User: The target is a virion structural protein from unclassified Caudoviricetes.

Target sequence: MSWILATIVSTGAIGELPVVKEEEVSVSSIEVCRAIIDQHSSLYTRNNWNISYHRGDNSELHVINTNRTTKIIFVCKEKK

Starting antibody Fv, with heavy (HC) and light (LC) chains each numbered sequentially: VH: DVQLQESGPSLVKPSQTLSLTCSVTGDSITSDGWSWIRKFPGNRLEYMGYVDTNGDTDYNPSLKSRISITRDTSKNQYYLDLNSVTTEDTATYYCANVFLDYWGQGTLVTVSA VL: DIVLTQSPATLSVTPGNSVSLSCRASQSVSSDLHWYQQKSHESPRLLIKYASIRVSGIPSRFRGRGRGTRFRLSINSVETEDFGMYFCQQDLFFPYTFGGGTKLEIK

Co-folded model of the target and the binder:
């Protein structure tokens, strides 16, 4: 089984259409993907971004900067 | 497990303020962001707004300055205030976390003279 | 606002047959598109997140796919418990929005 870390970055002022960039990177396992998500969580917390998790398995992370012009979503996906 | 329960009046008169409470159990209210969603007659859903983990809010522009979402961390509750209601605000109101993994049961609020 | 257009509005099916529901976004939402089921007198239930990730406890007969502006939810071998409303939802850009729904009903 192989996994993907998907990163979705949305930028733009509130009320305007966002500019969206996305990237997928292959990772060897869900555990490696979760470890990368943990590193991101620590980084954005230290830089005072707003953080939200979907609950359960630490396989996704949403971060939004304080002026709400940038949203980043990190999600672990299984390759099928 | 996280559970959410809406409470508040089922009937509100036009021009009044609709006030609802969401009680959260199974997790601290500071661990996530929390939202209000409503479903109109005819099955249209609207994301009204949320309060985030820092206590900051975003509101749907369709509600302009009529909406306020607040929280009380000591009671593990968050609230909806919707001012100056009309019959068009008649809907089933749901509380949920910000990204909609967990939903309350919903409470029907009718706005009628 | 990002508009999500679901089709068909109503889908009649005999249990045991398979169906596919469509959701189109007015602009790209990447894979930030989620599917909810709502049965009569219940709150919505998340089925599929990020276009294709089935939530724990959701039967494998539910499958999502899509990216960008075009998304589909498939239900293989529909069971009687599957009848109800299905909504797509995006949370890439605020205000977050829902599709108009597809009613799945018994034929």
């Amino acid at each position: 089984m192989s996994w993907i870390l998907a990163t979705i970055v949305s930028t733009g002022a509130i009320g305007e259409l966002p500019v969206v960039k996305e990237e997928e990177v292959s990772v060897s396992s869900i555990e490696v993907c979760r470890a990368i998500i943990d590193q991101h969580s620590s980084l954005y917390t230290r830089n005072n971004w707003n953080i939200s998790y979907h609950r359960g398995d630490n396989s996704e992370l949403h971060v939004i900067n304080t002026n709400r012009t940038t949203k980043i979503i990190f999600v672990c996906k299984e390759k099928k | 497990d996280v559970q959410l329960q809406e409470s508040g009046p089922s009937l509100v008169k036009p021009s009044q303020t609709l006030s609802l409470t969401c009680s959260v159990t199974g997790d601290s209210i500071t661990s996530d962001g929390w939202s209000w969603i409503r479903k109109f007659p005819g099955n249209r859903l609207e994301y009204m707004g949320y309060v985030d983990t820092n206590g900051d809010t975003d509101y749907n522009p369709s509600l302009k300055s009529r909406i306020s979402i607040t929280r009380d961390t000591s009671k593990n509750q968050y609230y909806l205030d919707l001012n100056s209601v009309t019959t068009e605000d008649t809907a089933t109101y749901y509380c949920a976390n910000v990204f909609l993994d967990y939903w309350g049961q919903g409470t029907l609020v009718t706005v009628s003279a | 606002d990002i508009v999500l257009t679901q089709s068909p509005a109503t889908l009649s099916v005999t249990p045991g047959n398979s169906v596919s529901l469509s959701c189109r976004a007015s602009q790209s939402v990447s894979s930030d598109l989620h599917w909810y089921q709502q049965k009569s007198h219940e709150s919505p239930r998340l089925l599929i997140k990020y276009a294709s990730i089935r939530v724990s406890g959701i039967p494998s007969r539910f499958r999502g796919r899509g990216r960008g502006t075009r998304f589909r939810l498939s239900i293989n071998s529909v069971e009687t418990e599957d009848f109800g409303m299905y909504f797509c939802q995006q949370d890439l850009f605020f205000p977050y929005t829902f599709g108009g729904g597809t009613k799945l009903e018994i034929k």

Every structure and outcome here is computed, and none comes from an experiment.

HC Asn54 hydrogen-bonds to target Asn50. Would N54D hurt binding?

Reply: Yes, it's predicted to hurt, so the starting design remains the incumbent. The candidate has no reliable pose. Aspartate may suffer from lacking the amide's hydrogen-bond donor, or from adding charge to an already acidic loop.

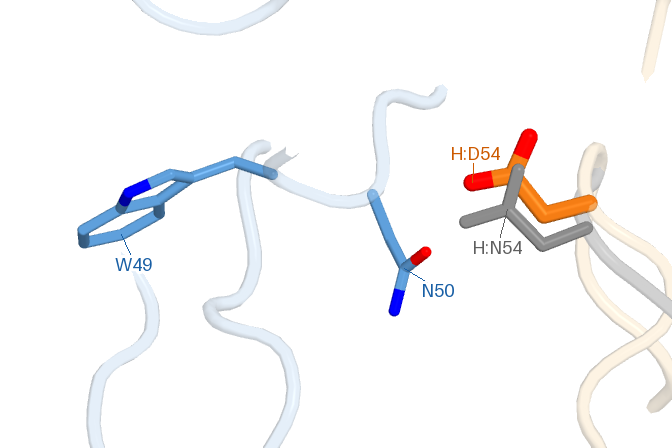
HC N54D overlaid on the earlier pose near target Trp49 and Asn50, with the old side chain gray, the new one orange and target residues blue. Each close-up shows one of several predicted models, with close polar atoms joined by dashes; the text counts only contacts that most of the models share.

User: HC Phe99 rests against target Ser52, His62 and Lys71. Would F99P be a gain or a loss?

Reply: A predicted gain, making this the incumbent. Pro99 lies against target Tyr53, while LC Ser31 gains a hydrogen bond to target Lys77 and LC Leu92 reaches target Ile8 and Ser10. A compact, rigid residue may let both chains settle better.

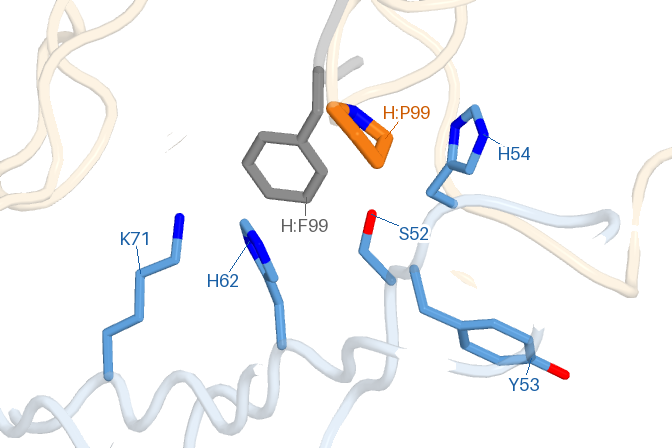
HC F99P with target Ser52, Tyr53, His54, His62 and Lys71.

User: LC Arg54 has no stable target contact in the incumbent. Is R54G better, worse or equivalent?

Reply: A worse binder in the model, so arginine stays. Glycine makes no stable contact either, and LC Leu92 loses its backbone hydrogen bond to target Ser10. The effect seems indirect, perhaps through a looser loop.

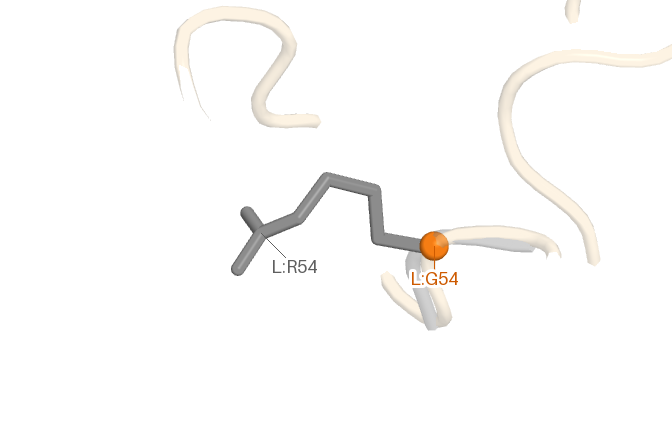
LC R54G, with no target residue close enough to draw.

User: HC Asp52 hydrogen-bonds to target Asn50 and forms a salt bridge with target Arg68. Can D52P be regarded as beneficial?

Reply: Yes, it is predicted to be, and it joins the incumbent. Pro52 sits against target Asn50 and Ser52, and HC Asp56 picks up a salt bridge to Arg68. Proline probably shapes the loop while its neighbor takes over the charge pairing.

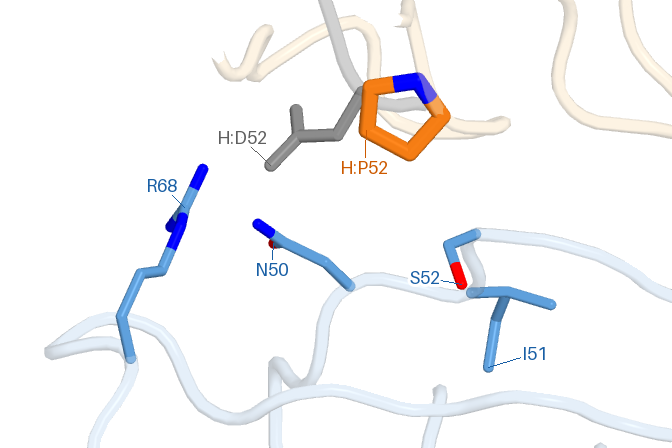
HC D52P with target Asn50, Ile51, Ser52 and Arg68.

User: HC Pro99 leans on target Tyr53. If P99Y were built, would it beat the incumbent?

Reply: Probably not; it is predicted to fall far short, and no dependable pose emerges. Tyrosine's hydroxyl-tipped ring may be hard to accommodate here.

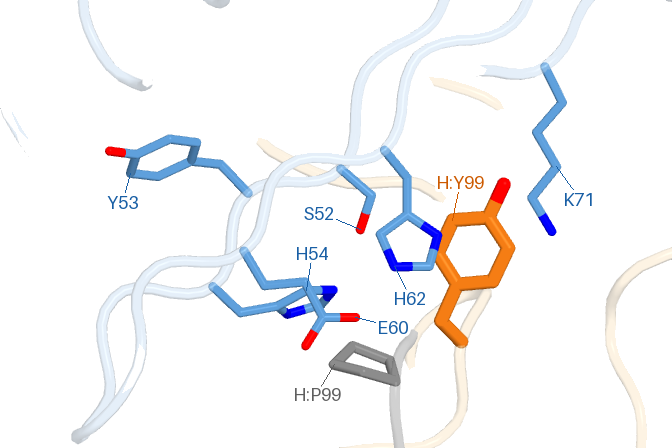
HC P99Y with target Ser52, Tyr53, His54, Glu60, His62 and Lys71.

User: Does P99F, replacing that same HC proline against target Tyr53, reduce affinity?

Reply: No, predicted affinity seems steady, and the incumbent keeps proline. Phenylalanine spreads across target Ser52, Tyr53, His54, Glu60 and His62, but HC Thr53 loses its backbone pairing with target Ile51. These changes may cancel out. Proline's earlier advantage thus seems to depend on context, and tyrosine's problem is likely its hydroxyl.

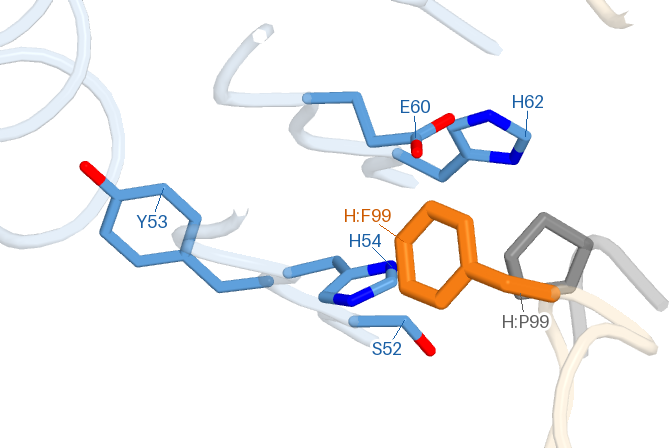
HC P99F with target Ser52, Tyr53, His54, Glu60 and His62.

User: HC Asn97 also touches target Tyr53. Would N97R hurt binding?

Reply: Yes, it's predicted to hurt badly, so asparagine stays. Arginine lies against target His54 instead, while HC Asp32 loses contact with Tyr53 and HC Thr53 with target Ile51. The long, charged side chain may push the heavy chain off this strand.

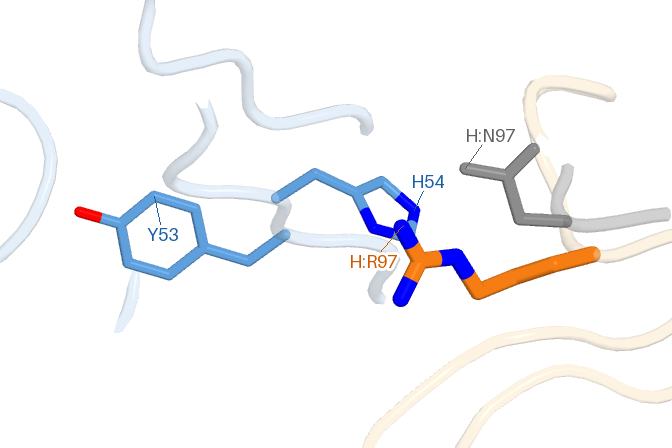
HC N97R with target Tyr53 and His54.

User: LC Leu92 nestles against target Ile8, Ser10 and Val20. Would L92K be a gain or a loss?

Reply: A large predicted loss, with no credible pose, so leucine is kept. This mostly nonpolar patch likely suits a compact hydrocarbon side chain better than a charge that is costly to bury.

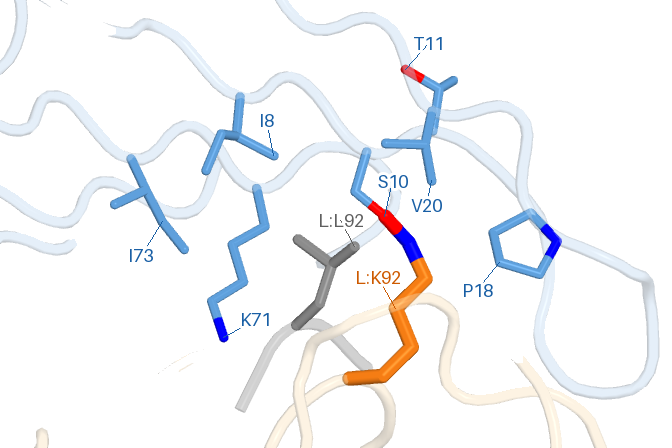
LC L92K with target residues including Ile8, Ser10 and Val20.

User: HC Asp32 touches target Tyr53 and hydrogen-bonds to the backbone of target His54, while LC Phe93 covers target Pro18 and Val20. Is HC D32S with LC F93N better, worse or equivalent?

Reply: A better binder by prediction, and both mutations enter the incumbent. Ser32 only grazes target Ser52, Tyr53 and His54, and Asn93 keeps just the Pro18 contact. These sparser contacts don't explain the gain, and neither mutation can be credited alone.

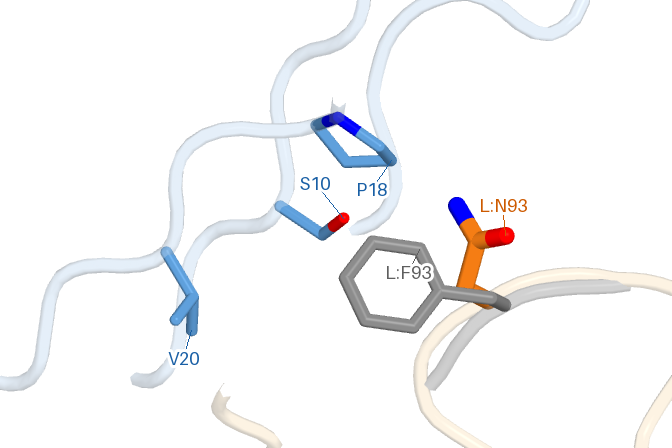
LC F93N with target Ser10, Pro18 and Val20.

User: HC Asn54 sits against target Asn50 and hydrogen-bonds to it. Can N54L be regarded as beneficial?

Reply: No, it is predicted to be strongly detrimental, and is dropped. Leucine touches target Asn48 and bonds to Asn50 only through its backbone. The pose shifts, pulling HC Tyr50 and Pro52 off target Ser52. Since aspartate also fares worse, the position probably needs a neutral amide.

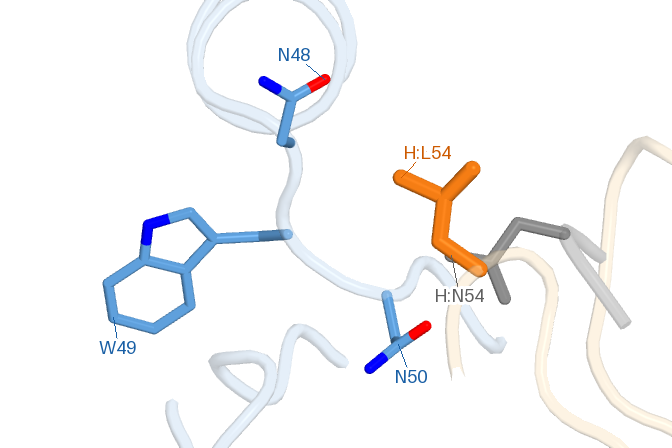
HC N54L with target Asn48, Trp49 and Asn50.

User: HC Asp56 hydrogen-bonds to target Asn50 and forms a salt bridge with target Arg68. Would a D56Y variant beat the incumbent?

Reply: Probably not; the model puts it far behind. Tyrosine merely brushes both partners. An uncharged ring apparently cannot replace a short carboxylate that serves two residues at once.

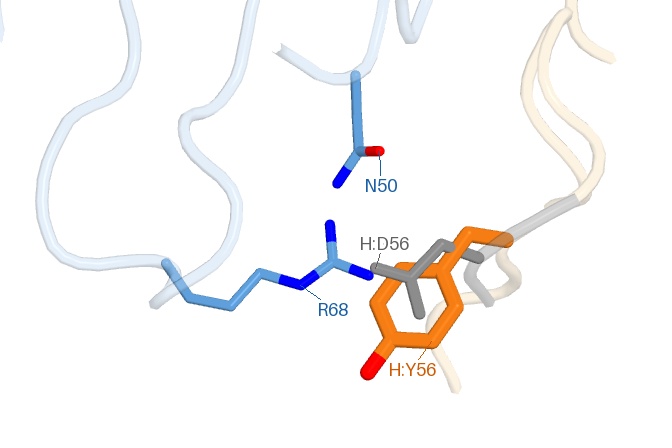
HC D56Y with target Asn50 and Arg68.

User: HC Asp58 also forms a salt bridge with target Arg68, and LC Asn93 touches target Pro18. Does HC D58G with LC N93F reduce affinity?

Reply: Yes, predicted affinity drops sharply, with no trustworthy pose, so neither is kept. Earlier incumbents tolerate LC Phe93, which casts suspicion on the lost salt bridge, though the pair doesn't isolate it.

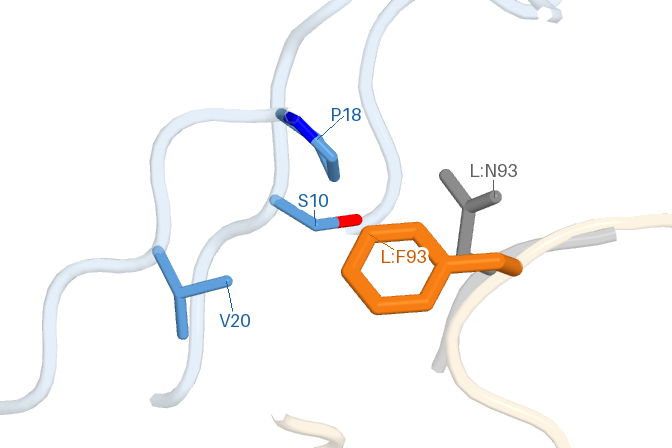
LC N93F with target Ser10, Pro18 and Val20.

User: HC Ser32 skims target Ser52, Tyr53 and His54. LC Lys49 pairs with target Glu60 but lies near the like-charged target Arg55. Would HC S32N with LC K49H hurt binding?

Reply: Yes, it's predicted to hurt severely, and the incumbent stands. No convincing pose forms. Shorter, mostly neutral histidine would probably give up the Glu60 salt bridge, but asparagine may share the blame.

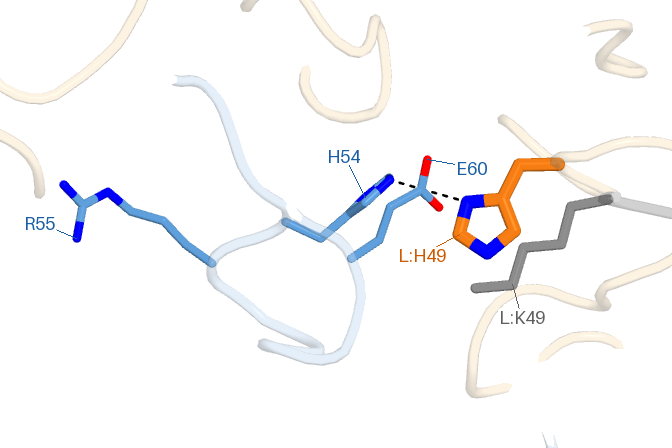
LC K49H with target His54, Arg55 and Glu60.

User: LC Leu92 now contacts target Ser10 and Val20. Would L92Y be a gain or a loss?

Reply: A large loss in the model, without a reliable pose, so leucine stays. Taken with the lysine result, this suggests a patch that accepts neither extra length nor a polar tip.

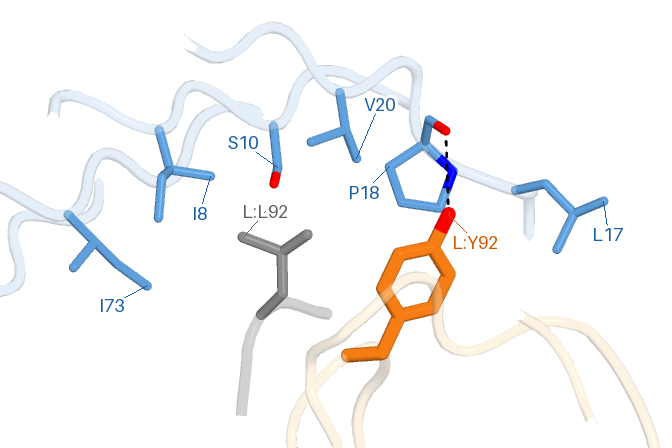
LC L92Y with target residues including Ile8, Ser10 and Val20.

User: HC Ser32 lightly touches target Ser52, Tyr53 and His54, and LC Tyr96 hydrogen-bonds to target Lys71. Is HC S32L with LC Y96L better, worse or equivalent?

Reply: A much worse binder by prediction, so both are dropped. Leu32 presses on target Tyr53, Leu96 has no lasting target contact, and HC Thr53 loses its backbone pairing with target Ile51. Crowding at HC position 32, the missing tyrosine hydroxyl or both could be responsible.

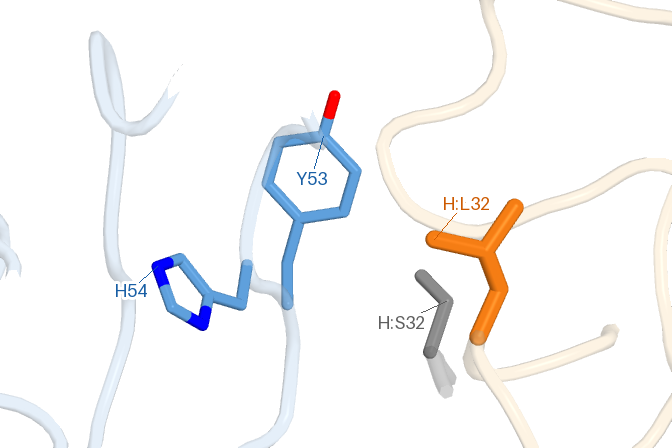
HC S32L with target Tyr53 and His54.

User: HC Pro52 rests against target Asn50 and Ser52. Can P52I be regarded as beneficial?

Reply: No, it is predicted to be highly detrimental, and proline stays. Isoleucine keeps only the Asn50 contact. HC Thr53 loses its backbone bond to target Ile51, and HC Asp56 its hydrogen bond to Asn50. Proline's value therefore seems to lie in loop shape more than in being nonpolar.

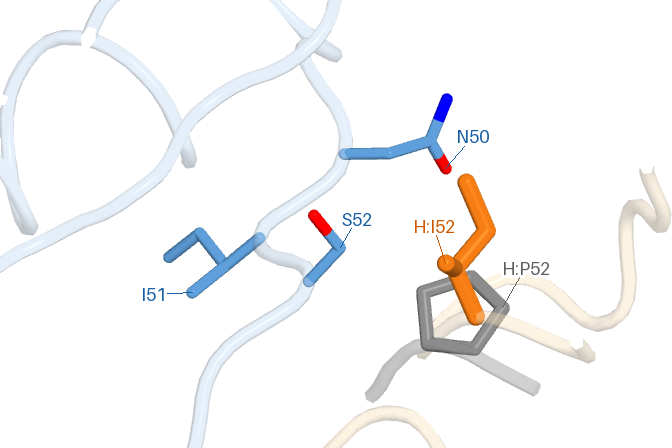
HC P52I with target Asn50, Ile51 and Ser52.

User: Which design comes out best overall?

Reply: The incumbent carrying HC D32S, D52P and F99P with LC F93N. It has a confidently modelled interface and is predicted to bind far better than the starting design.

Its sequence is: VH: DVQLQESGPSLVKPSQTLSLTCSVTGDSITSSGWSWIRKFPGNRLEYMGYVPTNGDTDYNPSLKSRISITRDTSKNQYYLDLNSVTTEDTATYYCANVPLDYWGQGTLVTVSA VL: DIVLTQSPATLSVTPGNSVSLSCRASQSVSSDLHWYQQKSHESPRLLIKYASIRVSGIPSRFRGRGRGTRFRLSINSVETEDFGMYFCQQDLNFPYTFGGGTKLEIK

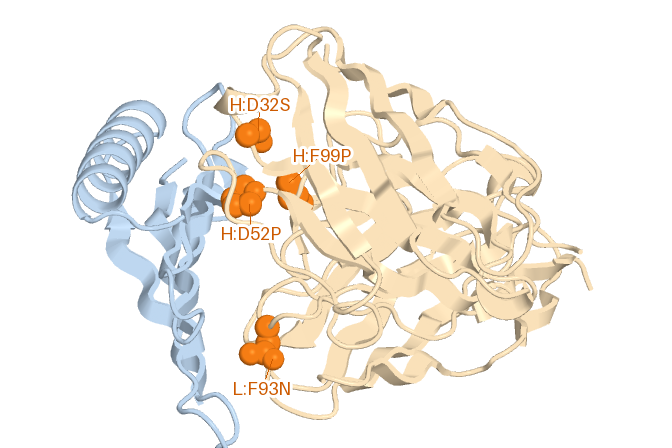
The final complex, with the target pale blue, the binder pale orange and side chains that differ from the start as orange spheres.

User: What does this target want from a binder?

Reply: The predictions favor a heavy chain fitted closely to the target strand from Asn50 to Tyr53. That means proline at HC 52, backbone pairing from HC Thr53 to target Ile51, a neutral amide at HC 54, and aspartates at HC 56 and probably 58 facing target Arg68. Near target Tyr53, they favor asparagine over arginine at HC 97, and proline or phenylalanine over tyrosine at HC 99.

On the light chain, they favor leucine at 92 against target Ser10 and Val20. LC Tyr50 covers target Ile8, Ile73 and Val75, LC Lys49 pairs with target Glu60, and LC Tyr96 bonds to target Lys71, though no candidate tests these individually. HC Ser32 and LC Asn93 are supported only as a pair.

The changes to avoid are long or polar-tipped side chains at LC 92, hydrophobic replacements for the residues that hydrogen-bond to target Asn50, and glycine at LC 54, which seems to matter even without direct contact.